# Interface mutations in a minibinder against an AB hydrolase-1 domain-containing protein

The target was an AB hydrolase-1 domain-containing protein from Pseudomonadota. Its site consisted mainly of helices and loops, with a hydrophobic patch near the C-terminus bordered by polar and charged side chains.

Target sequence: MNSGPQAYVQAQALFLYPADWIAANSARLADDEAHALAHFPDTENLLRRIHALETFNIEAELARIQTPTLLIANRDDMLVPWQQSRHLAKVLPNARLVLLEYGGHASSISDPLPFQRALLDFLSAQT

Starting minibinder, 84 residues: DDDDYRYYSVVVVVVLKDPDDPDGDKPVLAGYFPLPADEEQKETAEEIIEKLKKYAKKYGDDDDRKLVVSVHRTDDPDFFFFFV

The predicted pose of the binder on its target:
């Protein structure tokens, strides 16, 4: 039924989204997955530079970030455990953690309203 | 049409400056997320982007750091950076 490459791409989605969302949005998800990495060269270039720096010594630099910071994490995130964001909230001098219960790693797509509300509440308080 | 893309892709980077070494700047990813831009959600996404740019202007340009906000429209949002 599924070929090896298609099964691999679908397995990546399990780390990004809740299972019920994947089932309900399979056609949309298939359209999105094939092209995302190939078509964001400015973003991809920036992310490669950030990935290199993150593997070097990011913990020493976090104390320098004094700007009010919002951390949004999802308890059901299969890619990045929410406890890493809890740790960042303790290390960053001026951080607030909002922990959402649903949406997986890509909750801005899968469950956008709580994500957007957390952002708007934070940004409105700071500007 | 170019105005009908389904997502805004939003990238926020904090660049920590080294005033003694311009090659010593260190980018730190502060945010990377798509916002849905369909008819139901486009106004809210644009409000978030506008406020985020104001936030970056307010907090993001001093001798020690710079906040950079980059936004582009896309039908295929990038969320496959599993190791960020």
């Amino acid at each position: 039924m599924n070929s090896g490459p298609q099964a691999y791409v679908q397995a990546q989605a399990l780390f990004l989204y809740p299972a019920d969302w994947i089932a309900a949005n399979s056609a949309r998800l298939a359209d999105d997955e094939a092209h995302a990495l190939a078509h964001f060269p400015d973003t991809e270039n920036l992310l490669r530079r950030i990935h290199a720096l993150e593997t070097f010594n990011i913990e020493a630099e976090l104390a320098r970030i004094q700007t009010p910071t919002l951390l949004i994490a999802n308890r059901d995130d299969m890619l990045v455990p929410w406890q890493q964001s809890r740790h960042l909230a303790k290390v960053l001098p001026n951080a607030r953690l909002v922990l959402l219960e649903y949406g997986g790693h890509a909750s801005s797509i899968s469950d956008p309203l709580p994500f957007q509300r957390a952002l708007l509440d934070f940004l409105s308080a700071q500007t | 049409d170019d105005d009908d893309y389904r997502y805004y892709s939003v990238v926020v980077v904090v660049v920590l400056k080294d005033p003694d070494d311009p090659d010593g700047d260190k980018p730190v990813l502060a945010g990377y997320f798509p916002l849905p831009a369909d008819e139901e959600q486009k106004e809210t996404a644009e409000e978030i982007i506008e406020k985020l740019k104001k936030y970056a202007k307010k907090y993001g340009d001093d001798d020690d750091r710079k906040l950079v906000v980059s936004v582009h429209r896309t039908d295929d949002p990038d969320f496959f950076f599993f190791f960020v």

All structures were predicted, and every statement about binding rested on computed assessments of their interfaces rather than on measurement.

Initially, the binder's helix laid Ile48, Leu52 and Tyr55 along the target surface formed by Leu119, Leu120, Phe122 and Leu123. Its strands reached target Arg28, Glu61, Arg64 and Phe115, and its C-terminal loop met the target's N-terminal region. Each mutant was built from and compared with the current lead, the best design to that point. Residues below belong to the binder unless assigned to the target.

## Ile29, Val47 and Asp82

In predicted binding, the mutant with isoleucine in place of Leu29, valine in place of Glu47 and aspartate in place of Phe82 was essentially unchanged. Loop residue 82 gave up packing on target Gln12 and Phe15, Val47 only grazed target Leu120, and Ile29 brushed target Phe56. The lost packing appeared dispensable, and the starting design remained the lead.

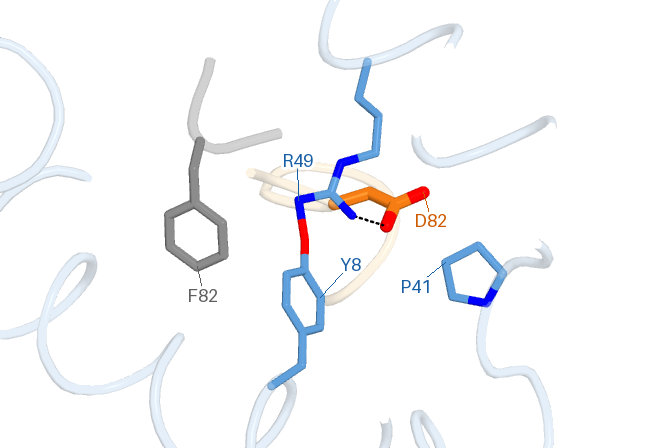
Aspartate (orange) in place of Phe82 (gray, overlaid on the new pose), with target Tyr8, Pro41 and Arg49 (blue). Each close-up shows one of several predicted models, with close polar atoms joined by dashes; the text counts only contacts that most of the models share.

## Ser32 and Tyr35

Given serine in place of Tyr32 and tyrosine in place of Leu35, both in the second strand, modelled binding stayed level. Position 32 made no lasting contact either way. In a shifted pose, Tyr35 kept target Phe115, reached target Pro112 and hydrogen-bonded to target Gln116. Gln41 lost its own bond to that glutamine, possibly cancelling the gain.

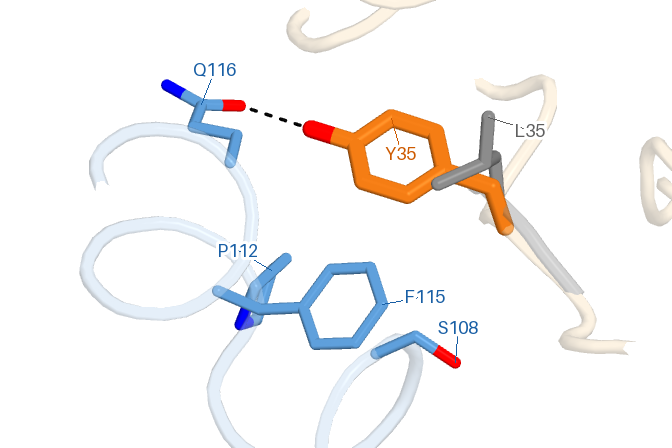
Tyrosine in place of Leu35, with target Ser108, Pro112, Phe115 and Gln116.

## Val67 and Gly76

With valine in place of Leu67 and glycine in place of Asp76, predicted binding surpassed that of the current lead. Neither new residue packed firmly, and Arg65 lost its hydrogen bond to target Thr67. However, Tyr7 and Pro77 gained contacts with target Asp32, suggesting an indirect benefit. Both mutations were carried forward.

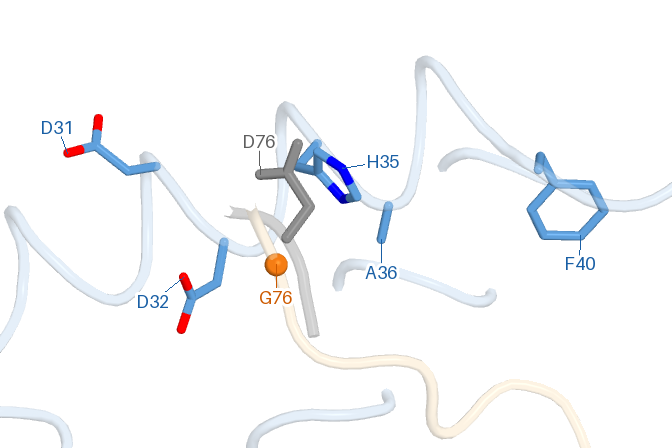
Glycine in place of Asp76, with target Asp32, His35 and Ala36.

## Leu28 and Ile84

Leucine in place of Val28 and isoleucine in place of Val84 had no appreciable effect on computed binding. Strand residue 28 exchanged one hydrophobic partner, target Phe56, for another, target Ile65, while terminal residue 84 lost only a marginal contact. Neither mutation was kept.

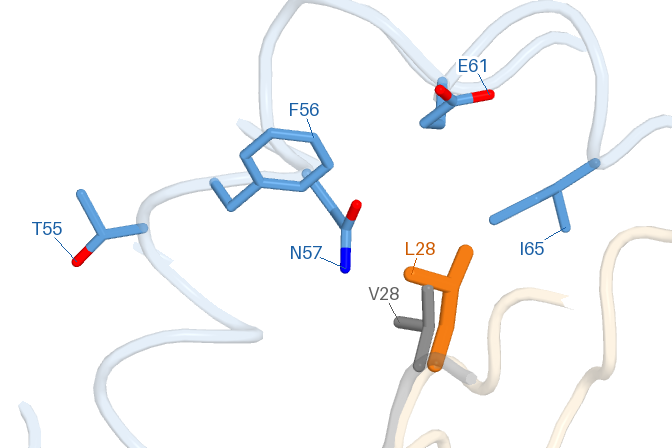
Leucine in place of Val28, with target Phe56, Glu61 and Ile65.

## Gly36, Arg52 and Leu58

Introducing glycine in place of Pro36, arginine in place of Leu52 and leucine in place of Lys58 brought a steep decline in predicted binding. The original residues had contacted target Ser108, Leu123 and the Gln126 backbone, respectively. The mutant could not be placed reliably, so its contacts were unknown. A charge facing hydrophobic target Leu123 was one plausible cause.

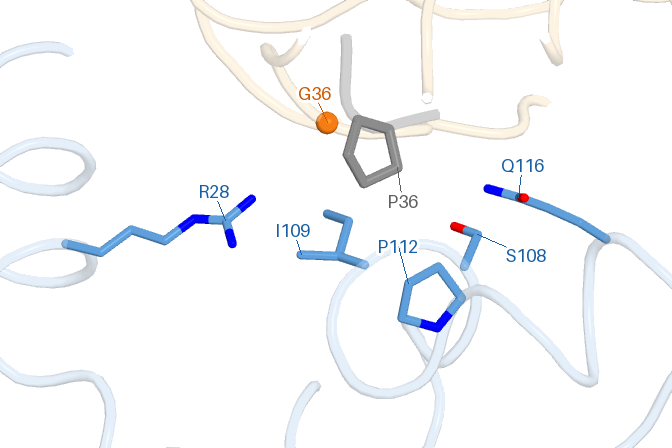
Glycine in place of Pro36, with target Ser108, Ile109 and Pro112.

## Tyr14, Asn65 and Pro80

In modelled binding, the mutant with tyrosine in place of Val14, asparagine in place of Arg65 and proline in place of Phe80 was improved. Where valine had made no stable contact, Tyr14 reached from the first strand to target Ile65, Thr67 and Thr69. Asn65 hydrogen-bonded to the target backbone at Arg64 and Gln66, and Leu16, Val28 and Leu29 gained packing. These strand gains apparently outweighed the loss of the loop contacts made by Phe80. This mutant became the lead.

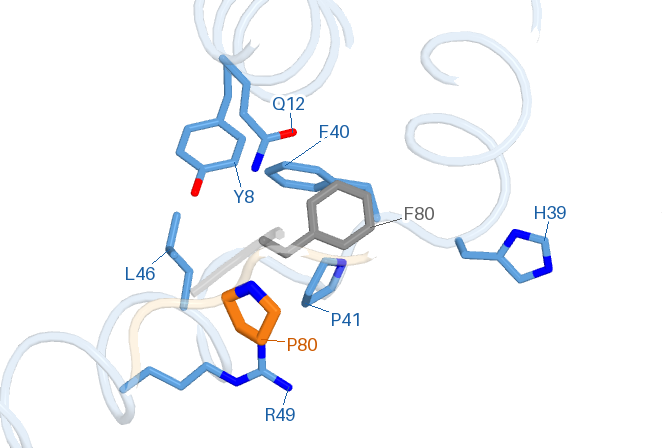
Proline in place of Phe80, with target Tyr8, Phe40 and Pro41.

## Arg5, Asn41 and Asp76

With arginine in place of Tyr5, asparagine in place of Gln41 and aspartate in place of Gly76, computed binding exceeded that of the current lead. The shorter amide at 41 traded packing on target Pro112 for a hydrogen bond to target Gln116. Restored Asp76 met target His35, Tyr7 and Pro77 released target Asp32, and position 5 still had no steady partner. All three loop mutations were retained, their separate contributions unresolved.

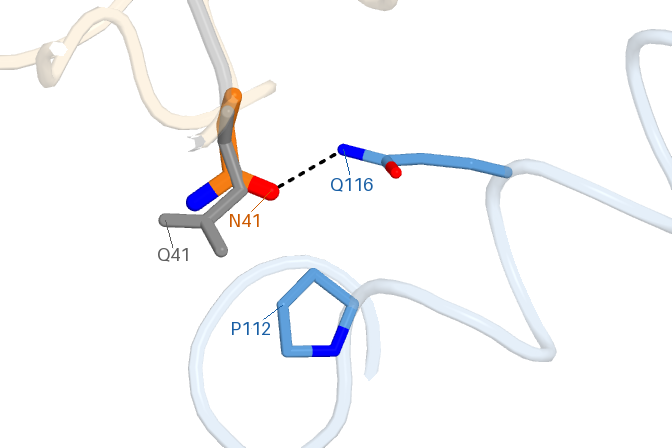
Asparagine in place of Gln41, with target Pro112 and Gln116.

## Trp16, Ile47 and Ile83

Tryptophan in place of Leu16, with isoleucine in place of both Glu47 and Phe83, weakened predicted binding. Leu16 had lain against target Glu61, Arg64 and Ile65. Tryptophan kept only the arginine, to which Lys17 lost its backbone hydrogen bond, so the bulky ring may have displaced the strand. Both isoleucines made only glancing contact. The lead was unchanged.

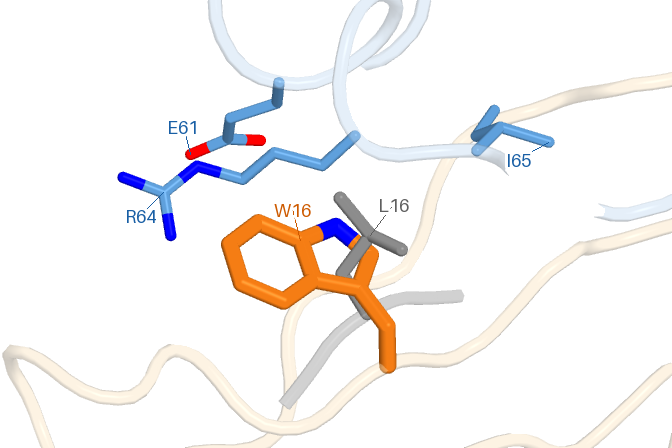
Tryptophan in place of Leu16, with target Glu61, Arg64 and Ile65.

## Phe48 and His55

Introducing phenylalanine in place of Ile48 and histidine in place of Tyr55 produced a large decline in modelled binding. Phe48 kept the same partners, but His55 lost target Thr67 and the hydrogen bond to the target Pro68 backbone, and the pose shifted. The smaller, more polar ring may have filled this site poorly, although crowding at 48 could also have contributed.

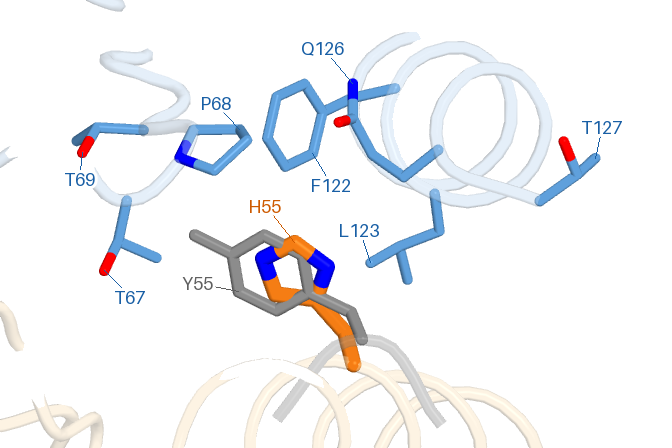
Histidine in place of Tyr55, with target Thr67, Pro68, Phe122 and Leu123.

## Ala54, Leu79 and Met82

In computed binding, the mutant with alanine in place of Lys54, leucine in place of Phe79 and methionine in place of Phe82 was about the same. Packing on target Thr127, Ala106, Ile109 and Leu53 faded, while Pro80 picked up target His105. These helix and loop contacts seemed to contribute little, and the lead stood.

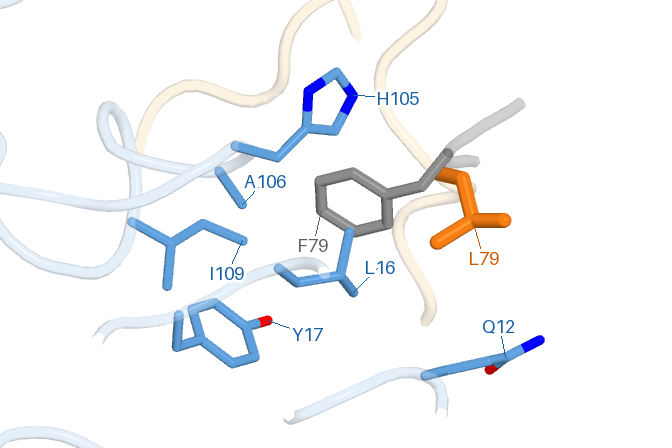
Leucine in place of Phe79, with target Leu16, Ala106 and Ile109.

## Phe14 and Ser79

Given phenylalanine in place of Tyr14 and serine in place of Phe79, predicted binding stayed level. Phe14 preserved packing on target Ile65, Thr67 and Thr69, suggesting that the ring mattered more than its hydroxyl. Ser79 only skimmed the target, though Pro80 gained a backbone hydrogen bond to target His105. Neither mutation was adopted.

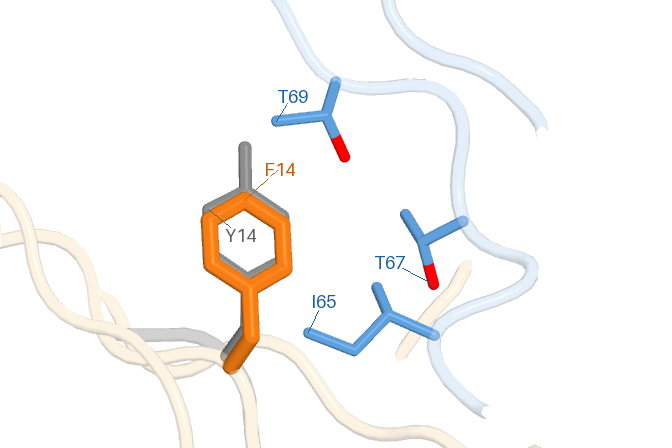
Phenylalanine in place of Tyr14, with target Ile65, Thr67 and Thr69.

## Met48, Leu54 and Gln58

With methionine in place of Ile48, leucine in place of Lys54 and glutamine in place of Lys58, modelled binding trailed that of the current lead. Helix positions 48 and 58 kept their partners, but 54 lost target Thr127, and Asn41 no longer bonded to target Gln116. Flexible methionine may have seated the helix less firmly, but the contacts singled out no cause.

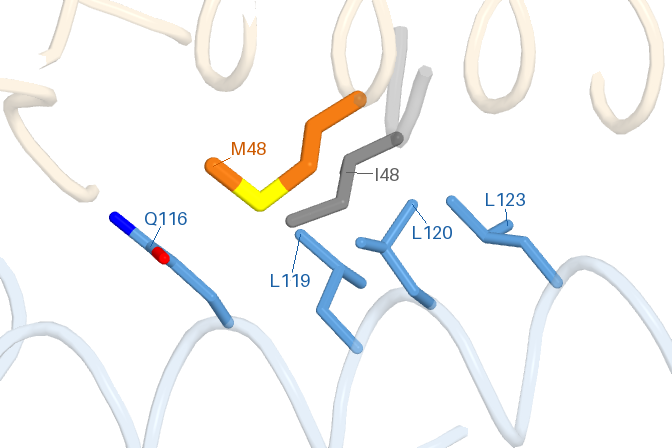
Methionine in place of Ile48, with target Gln116, Leu119 and Leu120.

## Lys19, Phe55 and Val65

Lysine in place of Pro19, phenylalanine in place of Tyr55 and valine in place of Asn65 had no clear effect on predicted binding. Phe55 could not hydrogen-bond to target Pro68, but packed against it and kept tyrosine's other partners, implying that the ring did most of the work. Val65 gave up a bond to the target Gln66 backbone, and Lys19 made no lasting contact. The lead was retained.

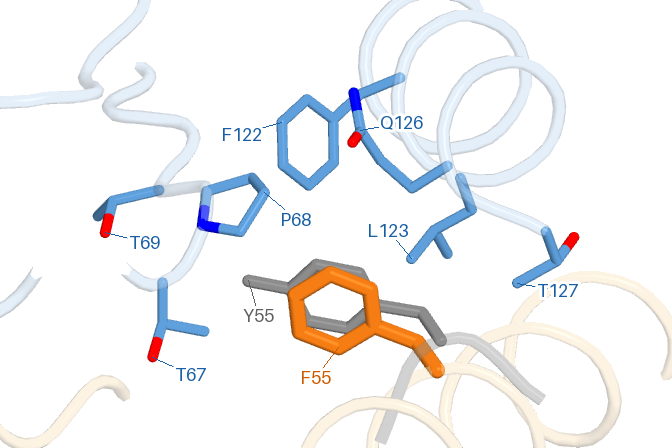
Phenylalanine in place of Tyr55, with target Thr67, Pro68, Phe122 and Leu123.

## Phe7 and Trp52

Introducing phenylalanine in place of Tyr7 and tryptophan in place of Leu52 gave a decline in computed binding. Without its hydroxyl, residue 7 lost the hydrogen bond to target Arg28, along with packing on target Ile109. Trp52 touched target Leu119 as well as Leu123, but may have been too large for this helix interface. Either mutation could have been responsible.

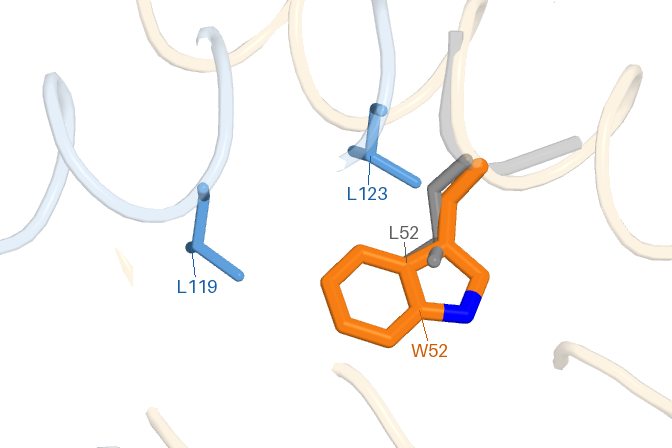
Tryptophan in place of Leu52, with target Leu119 and Leu123.

## Gly76, Leu79 and Ile81

In predicted binding, the mutant with glycine in place of Asp76, leucine in place of Phe79 and isoleucine in place of Phe81 was effectively unchanged. All three loop positions lost firm contact, while Pro77 reached target Ile109 and Tyr7 bonded to target Asp32. The loop's contacts appeared replaceable, and the lead stayed as it was.

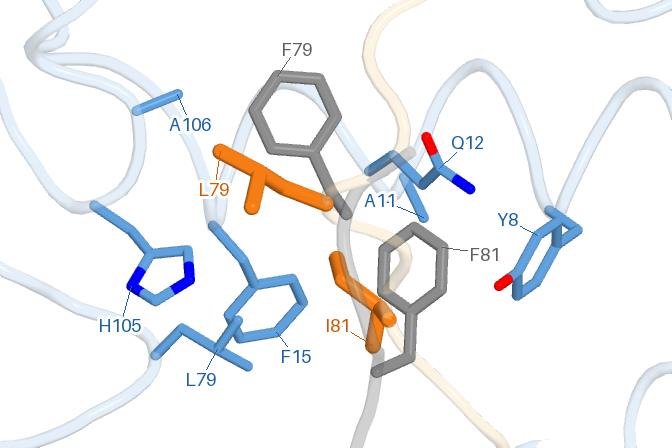
Isoleucine in place of Phe81 and leucine in place of Phe79, with target Gln12, Leu79 and Ala106.

## Met6, His16 and Ala34

Given methionine in place of Arg6, histidine in place of Leu16 and alanine in place of Pro34, modelled binding dropped. Uncharged Met6 lost the salt bridges to target Asp31 and Asp32. His16 hydrogen-bonded to target Glu61 but left target Ile65, and the pose shifted. Because Ala34 preserved proline's contacts, the first-strand mutations seemed the likelier causes.

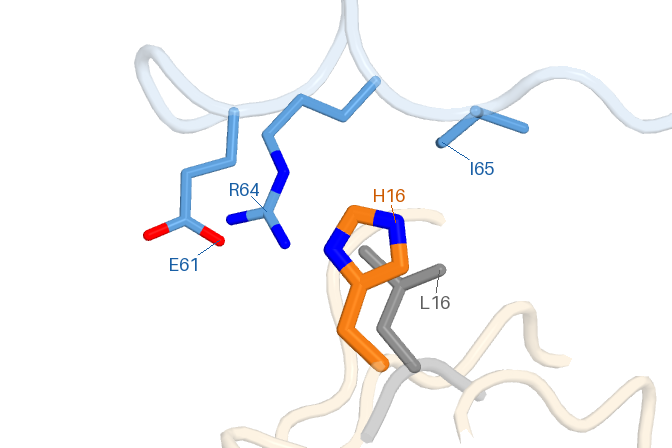
Histidine in place of Leu16, with target Glu61, Arg64 and Ile65.

## Ser41, Val55 and Ser81

With serine in place of both Asn41 and Phe81, and valine in place of Tyr55, predicted binding fell far behind that of the current lead. Val55 kept target Leu123 and Gln126 but no longer reached target Thr67, Pro68 or Phe122, consistent with a need for a large ring. The serines also gave up the bond to target Gln116 and packing on target Leu79.

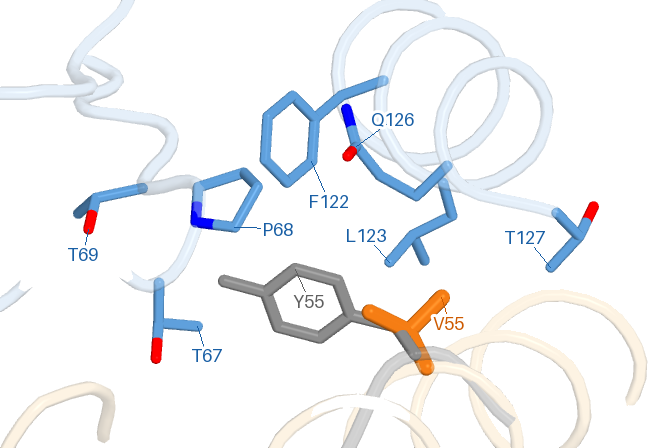
Valine in place of Tyr55, with target Thr67, Phe122, Leu123 and Gln126.

## Met67, Ser76 and Tyr81

Methionine in place of Val67, serine in place of Asp76 and tyrosine in place of Phe81 weakened computed binding. Val67 packed on target Thr67 in the current lead, whereas methionine scarcely touched it, and Tyr14 lost target Thr67 and Thr69. The longer side chain may have disturbed strand packing. Ser76 kept target His35, while Tyr81 loosened from target Leu79.

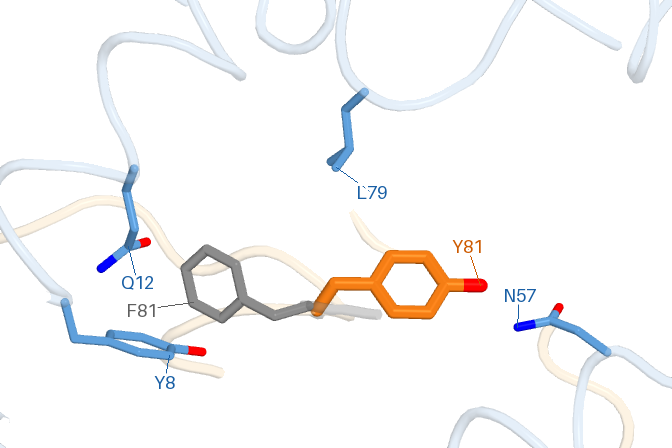
Tyrosine in place of Phe81, with target Tyr8, Gln12, Asn57 and Leu79.

## The final design and the target's preferences

The best design carried Arg5, Tyr14, Asn41, Asn65, Val67 and Pro80, with Asp76 restored, and was predicted to bind far better than the starting design, through a confidently modelled interface.

Final sequence: DDDDRRYYSVVVVYVLKDPDDPDGDKPVLAGYFPLPADEENKETAEEIIEKLKKYAKKYGDDDDNKVVVSVHRTDDPDFPFFFV

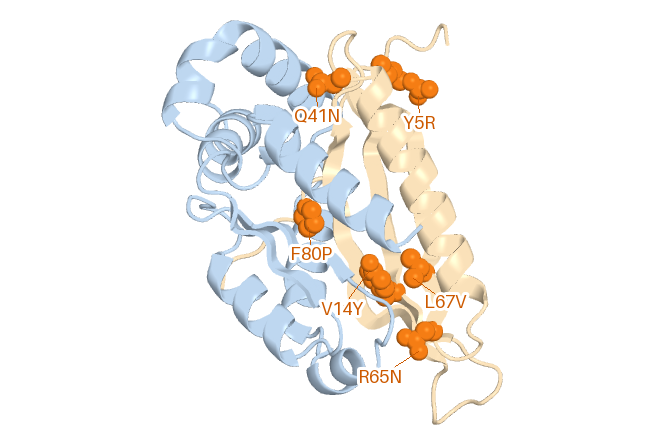
The final complex, with the target pale blue, the binder pale orange and side chains differing from the start as orange spheres.

The predictions favored a helix presenting medium-sized aliphatic residues, Ile48 and Leu52, to target Leu119, Leu120 and Leu123, with tyrosine or phenylalanine at 55 spanning target Thr67 and Phe122. On the strands, they favored an aromatic ring at 14 and leucine at 16 against target Ile65, and compact Val67 beside target Thr67. Preferred polar partners were Arg6 for target Asp31 and Asp32, Tyr7 for target Arg28, and Asn41 for target Gln116. Loop positions 79 and 82 tolerated varied side chains.

The predictions disfavored mutants carrying histidine or valine at 55, phenylalanine or methionine at 48, arginine or tryptophan at 52, or tryptophan or histidine at 16. Because mutations always came in groups, each of these positional preferences remained an inference.